# Fitting a minibinder to Arthrobacter gluconokinase

This site on Arthrobacter gluconokinase posed a mixed chemical problem. Leucines and methionines offered greasy surface, but they lay among charged side chains and glycine-rich loops, whose polar groups are costly to bury without a partner.

Target sequence: MAHSKLKGKKLPPMVVMGVSGSGKSTIGSLLGESLQVPYVEGDELHSDAGVGKMKAGQALDDADREPWLRRVGGLLKERNDDGTSVVVACSALKRSYRDVLCGYVSETVFIHLEGSREVIAARLSQREHAYMPKDLLDSQIKALESLVDDESAIIVDIDQSPEEVVRDIEEQLVTLTDTSADVPDEH

Starting 66-residue binder: MKRTRSYEITKSEFINFLLFFGDGDFEFWKDEKNDRKFALTRLSKNLYLLMSNKGGEFTYRLIEED

Computed backbone of the complex, before any changes:
Amino acid sequence: MAHSKLKGKKLPPMVVMGVSGSGKSTIGSLLGESLQVPYVEGDELHSDAGVGKMKAGQALDDADREPWLRRVGGLLKERNDDGTSVVVACSALKRSYRDVLCGYVSETVFIHLEGSREVIAARLSQREHAYMPKDLLDSQIKALESLVDDESAIIVDIDQSPEEVVRDIEEQLVTLTDTSADVPDEH
Amino acid sequence: MKRTRSYEITKSEFINFLLFFGDGDFEFWKDEKNDRKFALTRLSKNLYLLMSNKGGEFTYRLIEED
Repeated sequence: MAHSKLKGKKLPPMVVMGVSGSGKSTIGSLLGESLQVPYVEGDELHSDAGVGKMKAGQALDDADREPWLRRVGGLLKERNDDGTSVVVACSALKRSYRDVLCGYVSETVFIHLEGSREVIAARLSQREHAYMPKDLLDSQIKALESLVDDESAIIVDIDQSPEEVVRDIEEQLVTLTDTSADVPDEH
Repeated sequence: MKRTRSYEITKSEFINFLLFFGDGDFEFWKDEKNDRKFALTRLSKNLYLLMSNKGGEFTYRLIEED
């Protein structure tokens, strides 16, 4: 139902975000396929920046992330300008990162794959693989800065099937593109 | 000719690198013969993080492919 309402519409660029284990690649790929919009893994956009530091056992900081943010933003702008749109999976956990991306395309929609700590932990440590260190997830949750009311955002609960998640996203996209895309609705 | 290099890293480095890049999901498998479990995630085109667990003892590696 929602999919048919989106058919033929110009869609804003979309960033699928969330902590590791939230399903960014799975959902991003399925969403791109459903909407007939190119899907891009954010990890394909990294340059060699920071590789030398990683090999030397040095921590990476926010300044090390800037070249990557510029490449993601540039892709968003290119796809918005040519009207094809794009779905990018990337960890846009901090508001400052999202602000940089919106500086490239103000219409960018952030899709937050949200789940309880328990749901995400279960996905990261499937029953047979339950040896993931528990504090790996805690560090990502700590870094996450929640989407706020002034951001163009879709929040989706991941405690459902991937197909249900995609349908939920598409329903929310209809709402966003009907109200923000063309003309203020009065009356 | 493709090469694979690995670098042992600390848990703290593993977490930091994952927070920096960690856009993808983990792939899991186990080696039952050696009682060893693995989790792999791709950081970028040529770069991966590998975690392994044997009897509760974790090791962390950065994997680079040419």

All structures and binding outcomes here came from computation, and none was measured. Each variant was built on the incumbent, the best design up to that point. Target residues are labelled as such, and all others are the binder's.

## Variant 1: K11I, L19D and K37L

K11 formed a salt bridge with target D135, and K37 rested on target Y131. L19 touched target Q140 and A143, its backbone hydrogen-bonding to target R65. Introduced into the starting design, these replacements produced no net change in predicted binding, so they were dropped.

I11 met target P133, D19 hydrogen-bonded to target Q140, and L37 kept the old contact. Gains and losses may have cancelled.

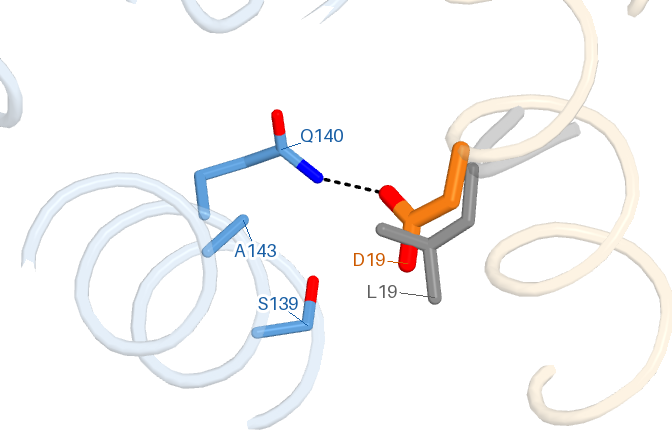
L19D beside target S139, Q140 and A143, with the old side chain gray, the new one orange and target residues blue. Only one of the repeated predictions is pictured each time, with dashes for its possible hydrogen bonds; a bond that most other predictions lack is treated as absent in the text.

## Variant 2: T41L

T41, on the third strand, had no steady contact with the target. Binding-wise, the variant was predicted to be greatly improved, and it became the incumbent.

L41 made no steady contact either, so any effect was probably indirect. Loop residue D23 gained a hydrogen bond to target H46 and a salt bridge with target R65, while F20 reached target D62. Leucine may have repacked the binder and repositioned that loop.

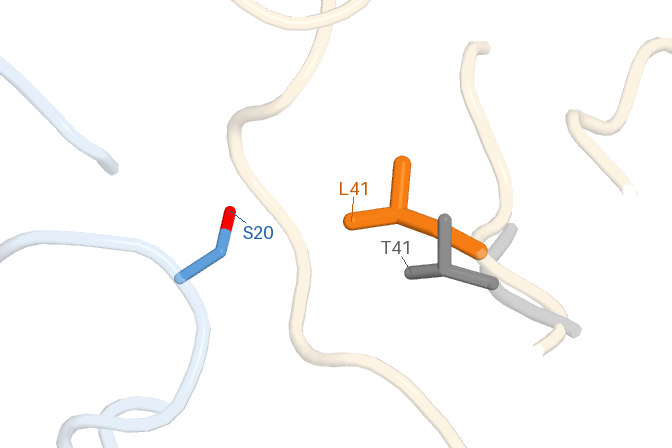
T41L with target S20.

## Variant 3: F20S and F58Y

F20, in the helix, lay along target L60, D61 and D62, while F58 covered target M132 and P133. The pair produced much weaker predicted binding and was discarded.

S20 kept target L60 and a backbone hydrogen bond to target R65 but lost both aspartates. Y58 touched target Y131 and P133. Removing the ring at 20 seemed the likelier cause, though neither replacement was tested alone.

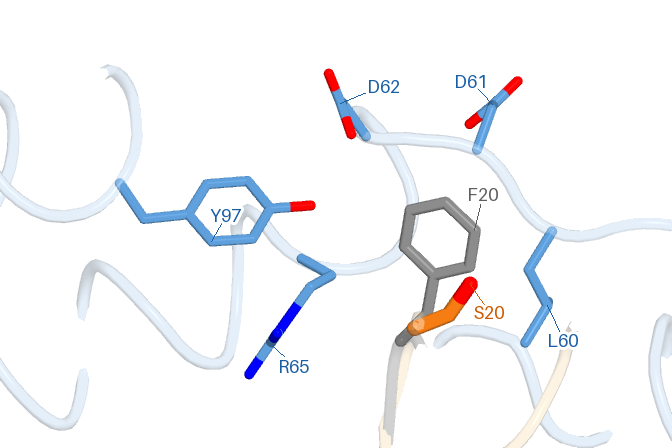
F20S with target L60, D61, D62, R65 and Y97.

## Variant 4: F21M, K30Y and K37F

F21 sat against target H46, M54 and L60. Both lysines touched target H129, and K37 also reached target Y131. With these replacements in place, the binder was predicted to outbind the incumbent, and all three were carried forward.

M21 retained target H46 and M54, F37 lay against target E128 and A130, and Y30 had no steady partner. Flexible methionine may have fitted more comfortably than a ring, but the credit could not be divided.

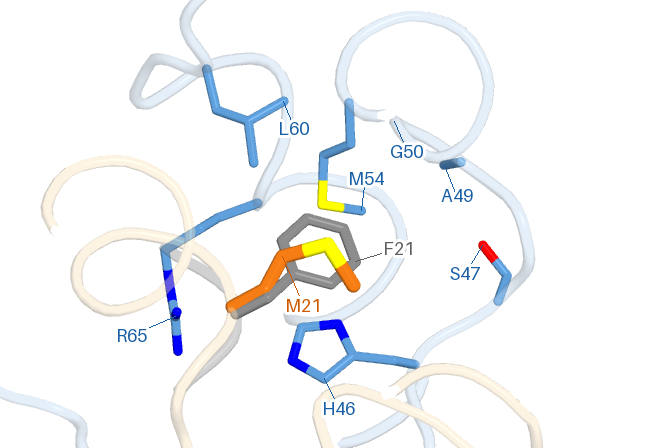
F21M among target H46, M54, L60 and neighbors.

## Variant 5: E13Q

E13, in the helix, leaned on target G57. Introducing glutamine produced no net change in modelled binding, and the incumbent stayed.

Q13 hydrogen-bonded to that glycine's backbone, while D25 lost a hydrogen bond to the backbone of target K24. The charge at 13 apparently mattered little.

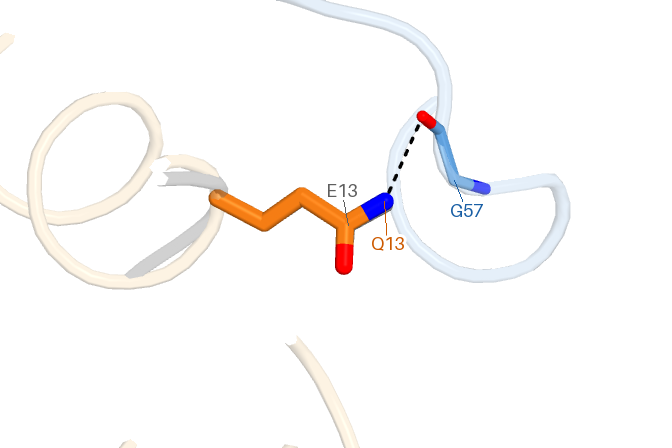
E13Q beside target G57.

## Variant 6: F26L and K45N

In the loops, F26 touched target S20 and M132, while K45 grazed target D43. Predicted binding was essentially unchanged, so neither replacement was kept.

L26 held only target S20, and N45 hydrogen-bonded to the backbone of target E44. Either the lost methionine contact was minor or the new bond compensated.

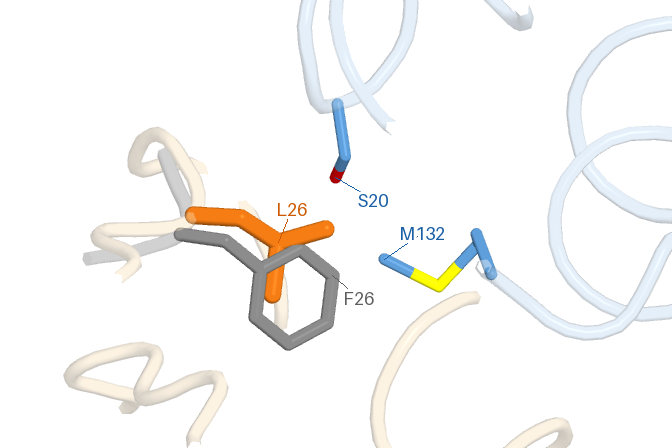
F26L with target S20 and M132.

## Variant 7: F20Y and F37Y

F20 contacted target L60, D61, D62 and R65, and F37 contacted target E128 and A130. What the two added hydroxyls produced was unaltered predicted binding, leaving the incumbent in place.

Y20 preserved all its predecessor's contacts, while Y37 shifted to target Y131. Tolerance of tyrosine supported the idea that position 20 needed a large ring.

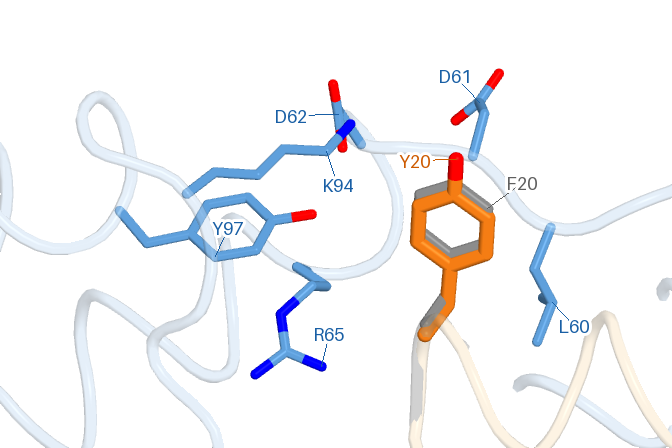
F20Y with target L60, D61, D62, R65, K94 and Y97.

## Variant 8: F17L, F58H and Y60T

F17 lay against target M54 and L60. On the last strand, F58 rested on target P133, which Y60 only brushed. With these replacements, the binder was predicted to underperform the incumbent and was set aside.

L17 kept its partners and added target V51, but H58 merely skimmed target Y131 through P133, and T60 made no steady contact. Thinner aromatic cover over the proline was a plausible cause.

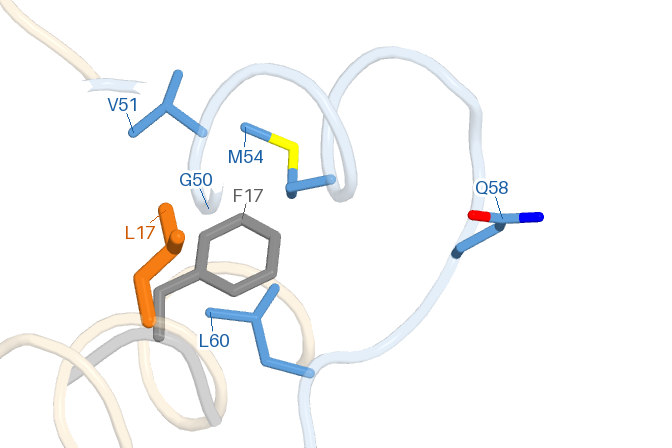
F17L with target G50, V51, M54, Q58 and L60.

## Variant 9: N16L, F20H and L43N

N16 touched target A59 and hydrogen-bonded to the backbone of target L60. F20 spanned target L60 through D62 and R65, and L43 touched target M54. Together, the replacements produced a large loss in predicted binding and were rejected.

The complex could not be modelled reliably, so no new contacts could be read. Leucine cannot make asparagine's side-chain hydrogen bond, and the other replacements put polar groups on hydrophobic contacts. Any of these might have contributed.

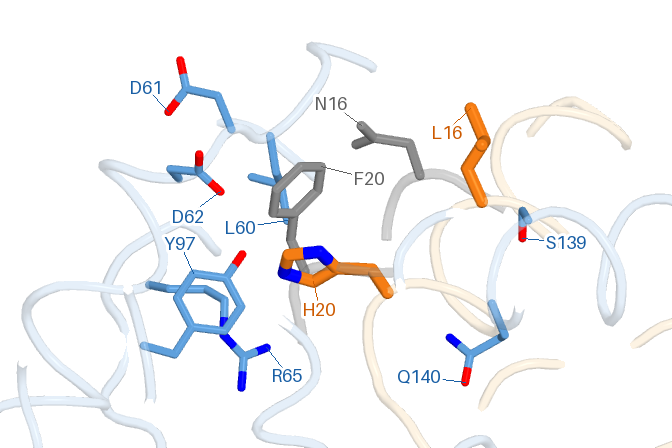
F20H and N16L laid onto the earlier design's pose, with target L60, D61, D62, R65, Y97, S139 and Q140.

## Variant 10: L19Q, D23S and D25H

L19 only grazed the target. D23 paired with target R65 and hydrogen-bonded to target H46 and the backbone of target S91. D25 formed a salt bridge with target K24 and hydrogen bonds to the backbone of target K24 and S25. Binding-wise, the variant was predicted to be severely impaired and went no further.

Q19 hydrogen-bonded to target S139, S23 shifted toward target K24 and D43, and H25 simply leaned on target S25. Both salt bridges were gone, which probably outweighed the new bonds.

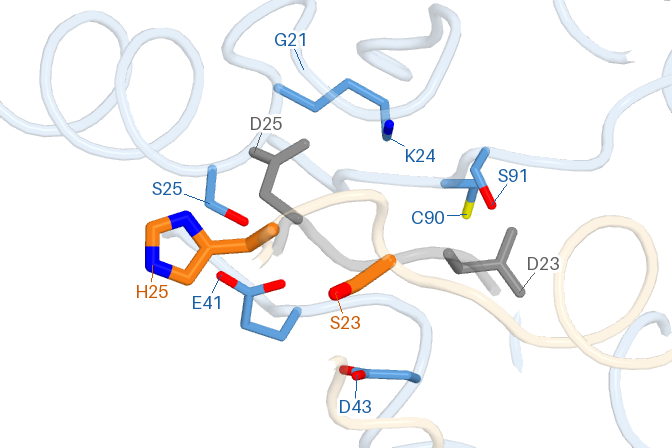
D23S and D25H with target K24, S25, D43, S91 and neighbors.

## Variant 11: D25F

This replacement isolated D25, the partner of target K24 and S25. It produced far weaker predicted binding and was discarded.

F25 only brushed target E41 and D43, and F28 lost target M132. A phenyl ring could neither accept those backbone hydrogen bonds nor balance the lysine's charge, a likely reason for the drop.

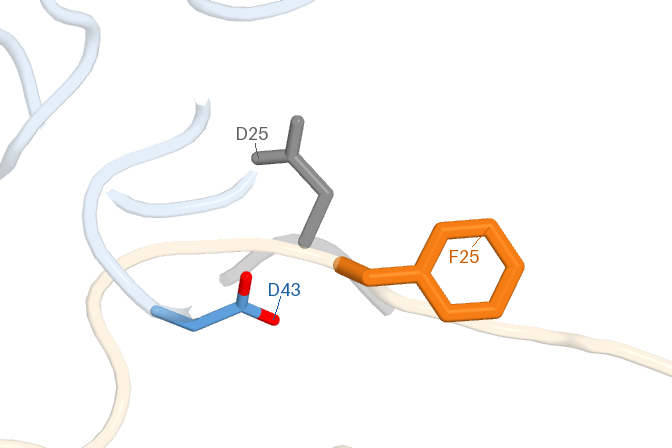
D25F with target D43, the old binder laid onto the new pose.

## Variant 12: E13N and D25Y

E13 touched target G57, and D25 again held target K24 and S25. With both replaced, the binder was predicted to underperform the incumbent, which stayed.

N13 hydrogen-bonded to the backbone of target G57, much as Q13 had. Y25 made only glancing contact with target G21, R123 and L124, while D23 lost its bond to target H46 and approached the like-charged target E41. Position 25 was the stronger suspect.

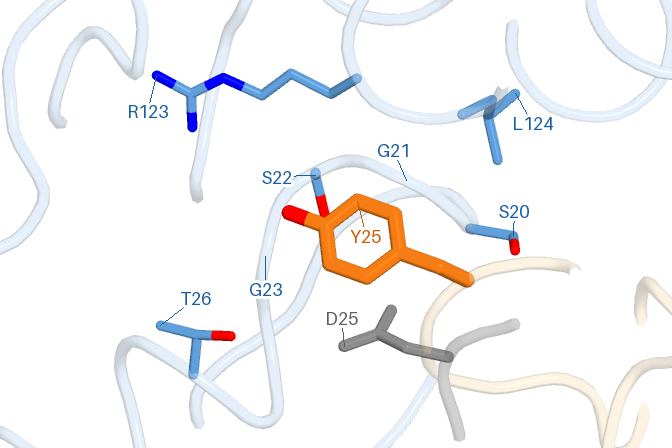
D25Y with target S20 through G23, T26, R123 and L124.

## Variant 13: D25N

Asparagine kept the shape of D25, which bound target K24 and S25, but removed its charge. Introduced into the incumbent, it produced a loss in predicted binding and was dropped.

N25 hydrogen-bonded to target S25, but the salt bridge and backbone bonds disappeared. Since even this close mimic fell short, the carboxylate itself seemed to matter.

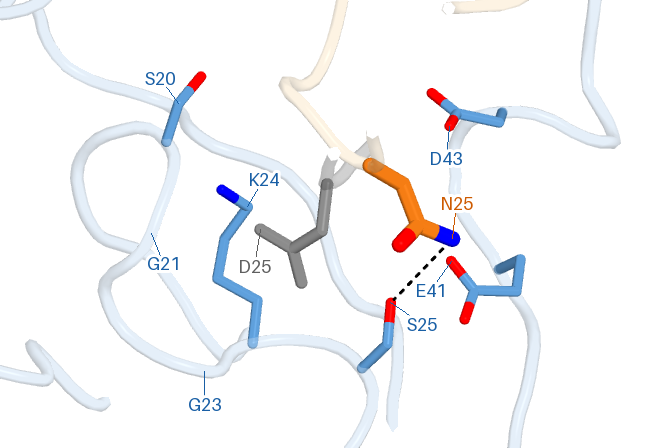
D25N with target K24, S25, E41, D43 and neighbors.

## Variant 14: F17Y and S44M

F17 contacted target M54 and L60, and S44, on the third strand, touched target H46. Predicted binding improved, and this variant became the incumbent.

Y17 kept the ring contacts and added hydrogen bonds to the backbone of target M54 and Q58. M44 kept target H46 and reached target V51. Both apparently extended an existing contact, though their separate contributions remained unknown.

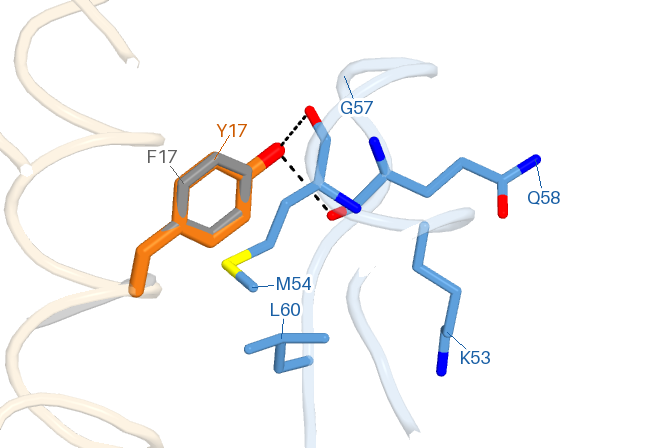
F17Y with target K53, M54, G57, Q58 and L60.

## Variant 15: F58W and L62Q

On the last strand, F58 lay over target Y131 and P133, and L62 over target M54 and K55. What this pair produced was weaker predicted binding, so it was not kept.

W58 touched target A130 and P133, and Q62 retained only target M54. Y7 also lost target K55. Either the bulkier ring or the more polar side chain could have disturbed the fit.

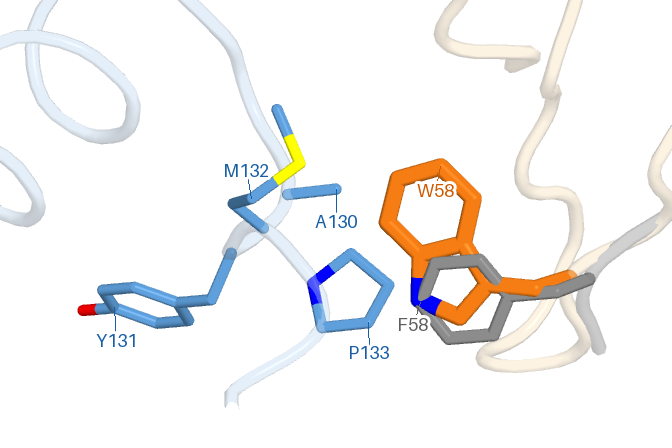
F58W with target A130, Y131, M132 and P133.

## The resulting design and the target's preferences

The best design was variant 14, carrying F17Y, F21M, K30Y, K37F, T41L and S44M. It was predicted to bind far better than the start, with a confidently modelled interface.

Final sequence: MKRTRSYEITKSEFINYLLFMGDGDFEFWYDEKNDRFFALLRLMKNLYLLMSNKGGEFTYRLIEED

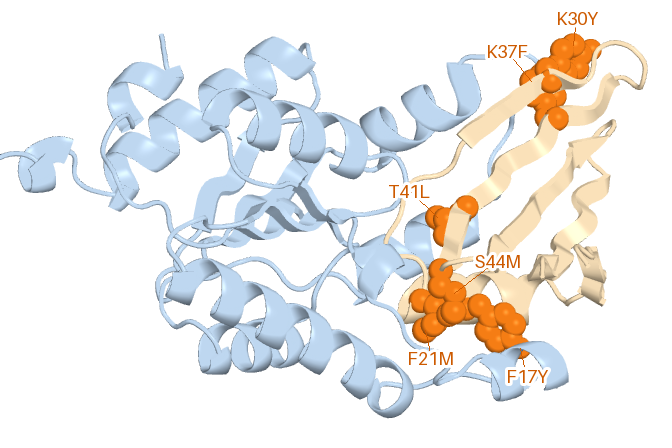
The final complex, with the target pale blue, the binder pale orange and side chains that differ from the start as orange spheres.

The predictions favored an acidic loop flanked by hydrophobic contacts. Aspartate at 25, facing target K24 and S25, had the clearest support, and D23 appeared to anchor the loop at target R65, H46 and S91. Leucine at 41 helped without steadily touching the target.

Around target H46, V51, M54 and L60, the favored combination was tyrosine at 17, phenylalanine or tyrosine at 20, and methionine at 21 and 44, alongside the original N16, L43 and L62. F58 over target P133 was never bettered. These preferences rested on grouped replacements and were less certain.

The predictions argued against neutral or aromatic side chains at 25 and, more tentatively, against removing the charge at 23 or shrinking the ring at 20.